The target is ribosomal-protein-alanine N-acetyltransferase RimI from Hyphomicrobium sp.

Target sequence: MRGQTIARFVPCNATAADTAAIAGLHAQFFSPPWDEAAVADVLRHPGSVALVVRAPDSARLLGYILGRVVSDEAEILSLGIAEEARRLGHASGLVARLGEGAHAMGAARLYLEVAAGNGPAIALYQRLAFKRLGVRRGYYRHPGRMAEDALLFGRDLVSIAGVD

Starting minibinder sequence: MSAIERLIDLLAENARETVENDVFTPERMEELREEAREAVRRGASRRVLENLLFLMRRYSRVPPSEDLPGYGLVRVTPEGEIIFYPRNPLN

Here is the predicted structure of the unmutated complex.
Amino acid sequence: MRGQTIARFVPCNATAADTAAIAGLHAQFFSPPWDEAAVADVLRHPGSVALVVRAPDSARLLGYILGRVVSDEAEILSLGIAEEARRLGHASGLVARLGEGAHAMGAARLYLEVAAGNGPAIALYQRLAFKRLGVRRGYYRHPGRMAEDALLFGRDLVSIAGVD
Amino acid sequence: MSAIERLIDLLAENARETVENDVFTPERMEELREEAREAVRRGASRRVLENLLFLMRRYSRVPPSEDLPGYGLVRVTPEGEIIFYPRNPLN
Repeated sequence: MRGQTIARFVPCNATAADTAAIAGLHAQFFSPPWDEAAVADVLRHPGSVALVVRAPDSARLLGYILGRVVSDEAEILSLGIAEEARRLGHASGLVARLGEGAHAMGAARLYLEVAAGNGPAIALYQRLAFKRLGVRRGYYRHPGRMAEDALLFGRDLVSIAGVD
Repeated sequence: MSAIERLIDLLAENARETVENDVFTPERMEELREEAREAVRRGASRRVLENLLFLMRRYSRVPPSEDLPGYGLVRVTPEGEIIFYPRNPLN
């Protein structure tokens, strides 16, 4: 099929200038959202590893990932992809780059938590070699529905770097 | 007992089940609890306390409640207050 373009752009480091745009995307996907002050605090943390993907023609934020390294452990704190940019490999690219950055900062393992009902996200993380490690039962409360578990996933970062 | 000390004890007393988590050990959680309580006793910086709580949270299964809503991050303000940032399921 001619005419289809793979529009996966290269992630780059997030800066303080991205704070408002990240908070804006966060608010589209999460309730309650982190406000700009919370995002700024995350970006300022000494263990911060954070990346964005921007459209080249407008610099519009297409996606972000926020992570934190403490000791030899890292965690993905938030990951969001703009609806028009989904299913183009941006999430995989952001996670891979965050893993490289976290490993360079001394992390040996990378963790995340995801809602048990988020099948697409779970499938993505399993393809990226994350394994289920635990559960927070009833973590998410939904009116008129049973509470939803949060699943803990983790992976080894040493194999991501391909360096010994 | 301070709010930070209560949170430290709450996290340690609710260690995650190990059946699906080969990284978790009760010894690791107890080491973190002792380190966190010692950090409080010596007046360690807010950053040190935040980092210890960040690590302890991963090994704890504390459920949300009216007194401790679901959270992803804990911040300690310059005034010593605890601010909880909500846990977001990843997109």

All structures and changes in binding described here are computed predictions, not measurements.

## Trial 1: Arg58→Ser

Arg58→Ser, in the binder's third helix, comes out behind the starting design in the prediction. The arginine forms salt bridges with target Glu73 and Glu75 and rests against Tyr111 and Leu152. Serine makes only a backbone hydrogen bond to target Arg136, probably too little to replace those charge pairs. The starting design remains the template, the best design so far.

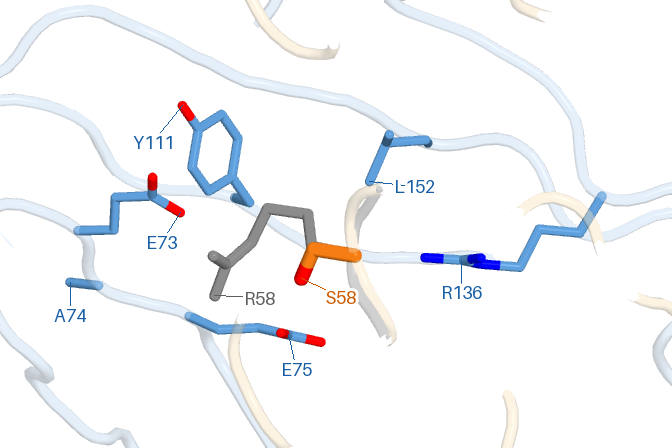
Arg58→Ser, with the old side chain gray, the new one orange, and target residues including Glu73, Glu75 and Arg136 blue. These views use one predicted model apiece and draw its polar contacts as dashes; a bond that most other predictions lack is treated as absent in the text.

## Trial 2: Arg57→Glu

The neighboring edit Arg57→Glu leaves the prediction about level and is not kept. Arginine pairs with target Glu75 and Glu113 but sits near the positive Arg136. Glutamate pairs with Arg136 instead and retains the backbone hydrogen bond to it. Turning repulsion into attraction may offset the lost bridges.

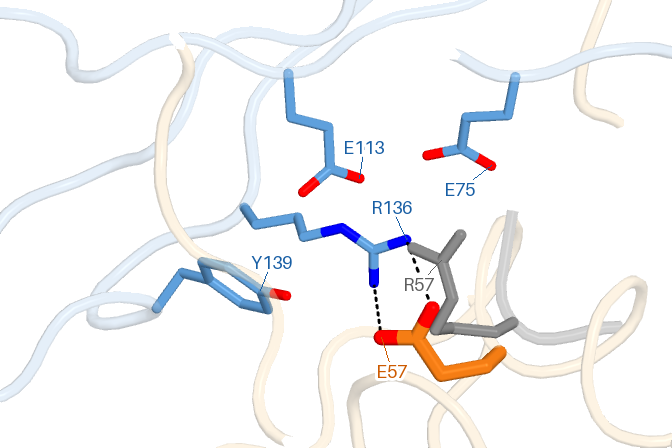
Arg57→Glu among target Glu75, Glu113 and Arg136.

## Trial 3: Asn51→Asp

With Asn51→Asp, also in the third helix, the design comes out ahead in the prediction and becomes the template. Both residues hydrogen-bond to target His45 and touch Val70, but a carboxylate may be the better partner for histidine. Elsewhere, binder Asn21 gains a hydrogen bond to the backbone of target Leu133, which could also contribute.

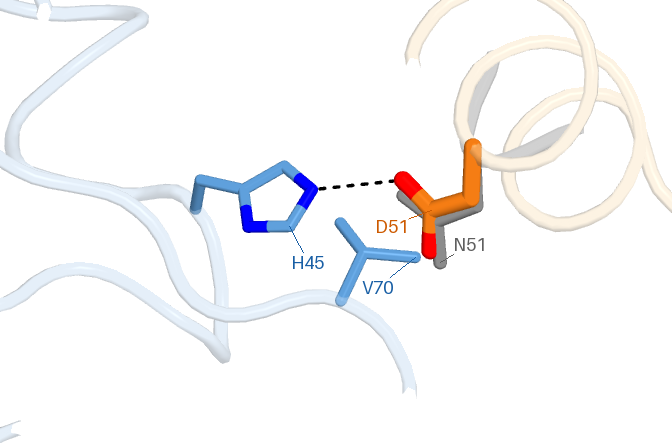
Asn51→Asp beside target His45 and Val70.

## Trial 4: Asn91→Gln

At the binder's C-terminus, Asn91→Gln makes no appreciable predicted difference, and the template stands. Asparagine only grazes several target residues, including Phe29 and Phe30. The longer glutamine settles against Phe29, but contacts elsewhere are both gained and lost.

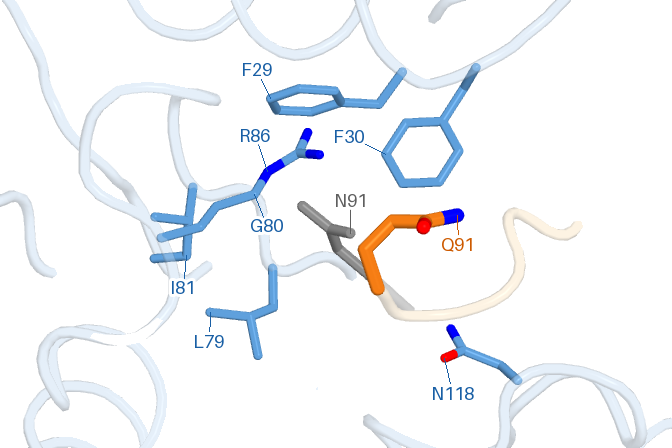
Asn91→Gln near target Phe29, Phe30, Leu79 and Asn118.

## Trial 5: Gly70→Pro

The prediction puts the loop edit Gly70→Pro ahead, and it is carried forward. Glycine hardly reaches target Tyr139, whereas the proline ring lies against it. Proline offers the aromatic side chain a nonpolar surface and restricts the loop's flexibility; either effect could account for the gain.

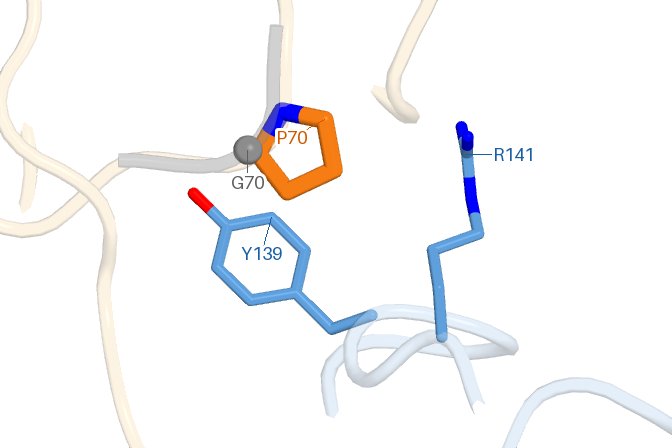
Gly70→Pro with target Tyr139 and Arg141.

## Trial 6: Arg16→Leu

Arg16→Leu, in another binder loop, comes out ahead in the prediction and joins the template. Although Arg16 pairs with target Glu113 in the starting design, by now it has no consistent partner, and leucine merely brushes target Val135 and Leu152. The benefit may be indirect: as the interface rearranges, binder Arg28 gains a salt bridge to target Glu73, and binder Tyr85 meets target Val42.

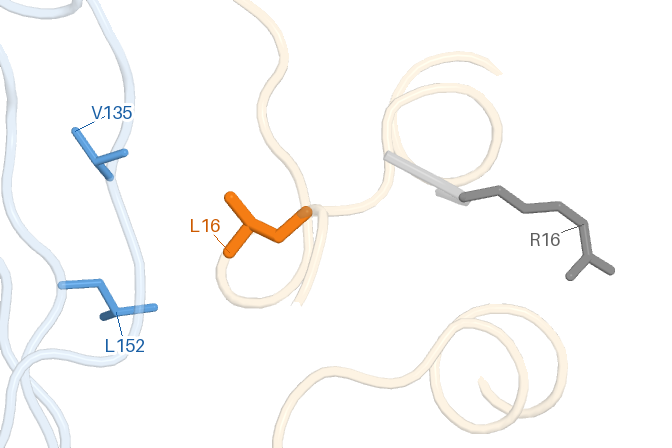
Arg16→Leu near target Val135 and Leu152, with the old binder superimposed on the new pose.

## Trial 7: Asn91→Ser

Asn91→Ser finishes even with the template in the prediction and is set aside. The terminal asparagine now lies loosely beside target His142 and Glu148. Serine fits against His142 and hydrogen-bonds to target Arg145, but such contacts may be worth little at a mobile chain end.

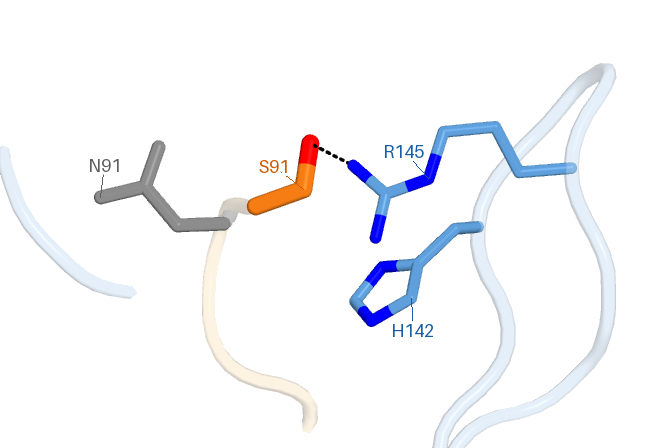
Asn91→Ser beside target His142 and Arg145.

## Trial 8: Leu90→Ile

The prediction is essentially unchanged by Leu90→Ile in the binder's tail, so leucine stays. Both isomers contact target Phe29, Phe30 and Ser31 and form a main-chain hydrogen bond with Phe29, although isoleucine gives up Gln28. This surface seems to accept either branching pattern.

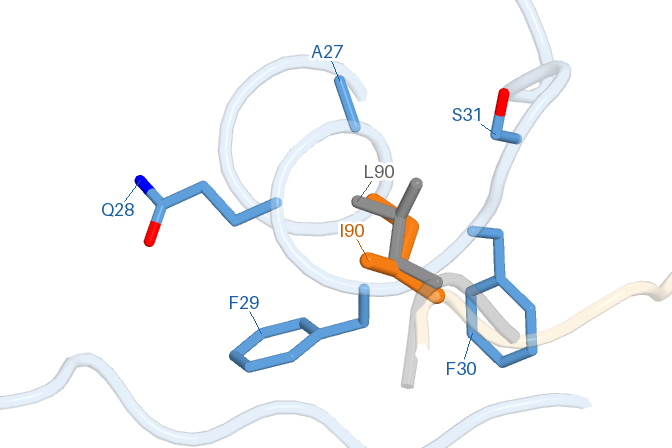
Leu90→Ile along target Gln28, Phe29, Phe30 and Ser31.

## Trial 9: Tyr71→Thr

Tyr71→Thr, in the loop beside binder Pro70, falls far behind in the prediction and is discarded. Both residues make a backbone hydrogen bond to target Tyr139, so the local contacts do not explain the drop. Farther away, binder Asn21 loses its bond to target Leu133, and binder Val23 and Phe24 leave target Tyr111. The aromatic ring may help maintain the binder's shape.

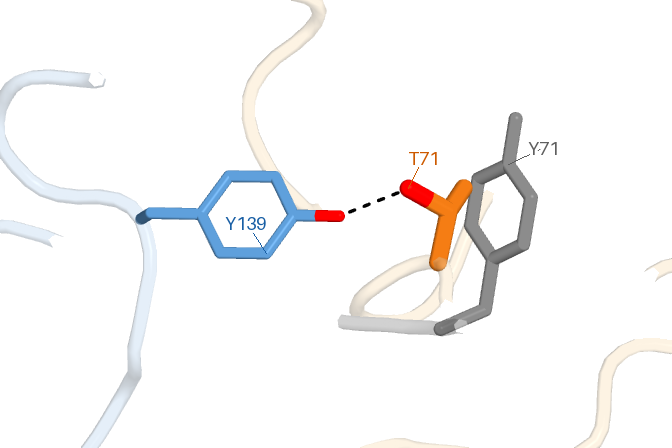
Tyr71→Thr next to target Tyr139.

## Trial 10: Arg75→Tyr

With Arg75→Tyr in its first strand, the binder comes out far behind in the prediction, and arginine is retained. Arg75 lies against target Asp41 and forms a salt bridge with it, while the neutral tyrosine finds no lasting contact. Binder Tyr85 also parts from target Trp34 and Val42, suggesting that the charge pair secures the surrounding patch.

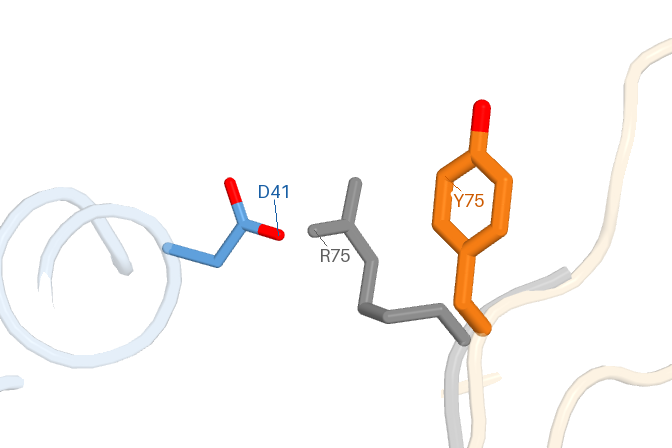
Arg75→Tyr with target Asp41.

## Trial 11: Leu55→Phe

Leu55→Phe, in the third helix, trails the template in the prediction and is dropped. Phenylalanine keeps leucine's contacts with target Val70 and Glu73 and adds Ser71. However, binder Asn21, Val23 and Phe24 lose contacts with target Leu133 and Tyr111. The larger ring may gain surface locally while disturbing the fit of that loop.

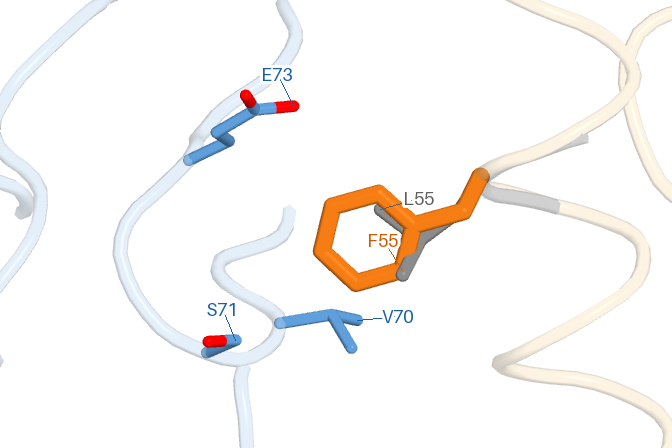
Leu55→Phe beside target Val70, Ser71 and Glu73.

## Trial 12: Asn91→Arg

Asn91→Arg roughly ties with the template in the prediction and is not adopted. Asparagine skims target His142 and Glu148; arginine skims His142 and Arg145 and forms no salt bridge. Together with the glutamine and serine results, this suggests that the terminal side chain matters little.

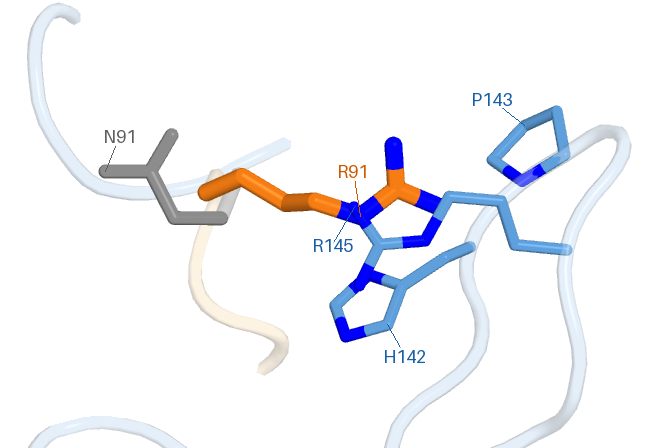
Asn91→Arg near target His142, Pro143 and Arg145.

## Trial 13: Arg28→Leu

The prediction places Arg28→Leu, in the second helix, far behind, so the template is unchanged. The salt bridge to target Glu73 disappears, and leucine makes no stable contact in its place. The binder shifts, taking its Asn21 away from target Leu133 and its Val23 away from target Tyr111. The arginine probably helps set the docking orientation.

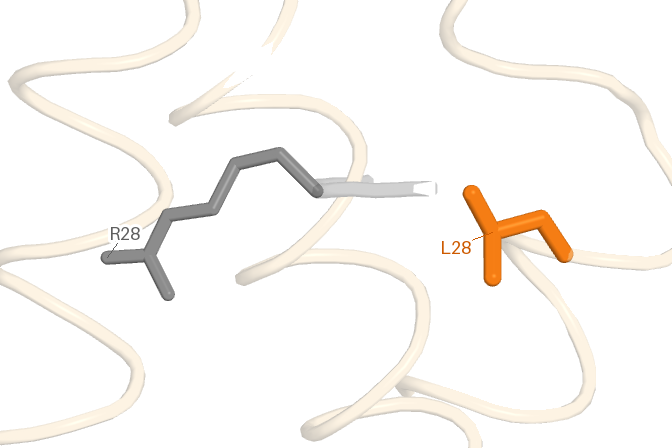
Arg28→Leu, with the old binder superimposed on the new pose and no target residue near enough to draw.

## Trial 14: Phe54→Glu

Phe54→Glu, in the third helix, comes out far behind in the prediction and is not kept. The ring spans target Arg68, Val70, Glu75 and Leu77, whereas glutamate offers only a salt bridge to Arg68. That pair apparently cannot repay the lost nonpolar packing, and a negative charge near target Glu75 may add to the cost.

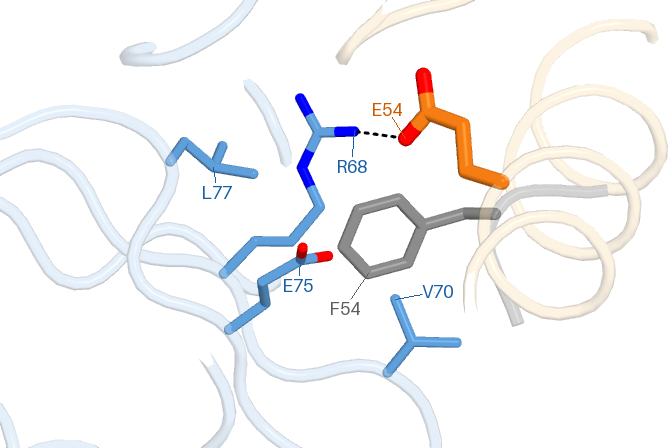
Phe54→Glu among target Arg68, Val70, Glu75 and Leu77.

## Trial 15: Asn88→Ser

In the binder's tail, Asn88→Ser ends up behind in the prediction, and asparagine stays. Asn88 links two target loops by hydrogen-bonding to the backbones of Ser31 and Arg141. Serine makes only glancing contacts, and binder Arg87 loses its hold on target Phe30 and Leu77. The shorter side chain plausibly cannot span the gap, leaving the tail looser.

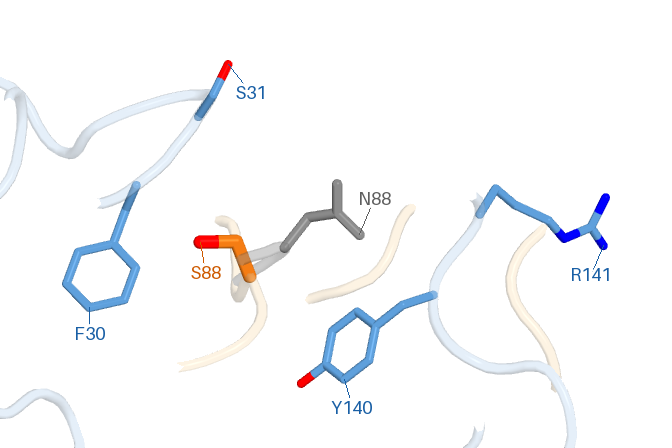
Asn88→Ser with target Phe30, Ser31, Tyr140 and Arg141.

## The resulting design

The best design overall carries Asn51→Asp, Gly70→Pro and Arg16→Leu. It comes out far ahead of the start in the prediction, and its interface is modelled with confidence.

Final sequence: MSAIERLIDLLAENALETVENDVFTPERMEELREEAREAVRRGASRRVLEDLLFLMRRYSRVPPSEDLPPYGLVRVTPEGEIIFYPRNPLN

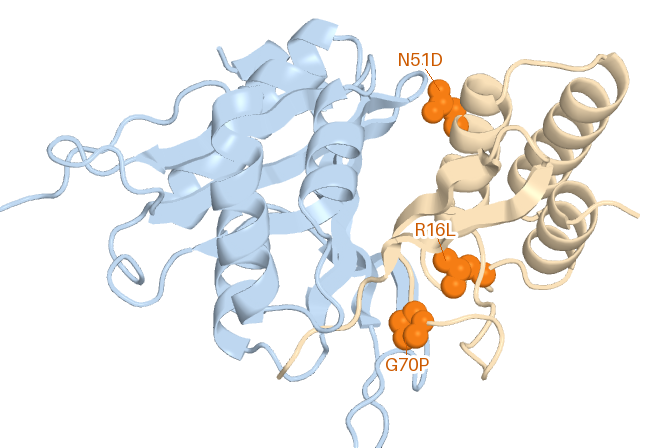
The whole final complex, with the target pale blue, the binder pale orange and the side chains that differ from the start as orange spheres.

Against RimI, the predictions favor arginine at binder positions 28 and 58, facing the acidic patch of target Glu73 and Glu75, and at 75, facing Asp41. Binder position 57, between target charges of both signs, tolerates arginine or glutamate. Among the binder's hydrogen-bonding residues, aspartate is preferred at 51, opposite target His45, and asparagine at 88, between two target loops.

For packing, the predictions favor binder Phe54 over target Val70 and Leu77, a moderately sized leucine at 55, and proline at 70 against target Tyr139. Binder Tyr71 and Leu16 are also preferred, perhaps for indirect reasons. Position 90 accepts either leucine or isoleucine, and 91 tolerates every residue tried.

The edits to avoid, by these predictions, are those that remove the charge at binder positions 28, 58 or 75, put an acid at 54, enlarge 55, or shorten 71 or 88.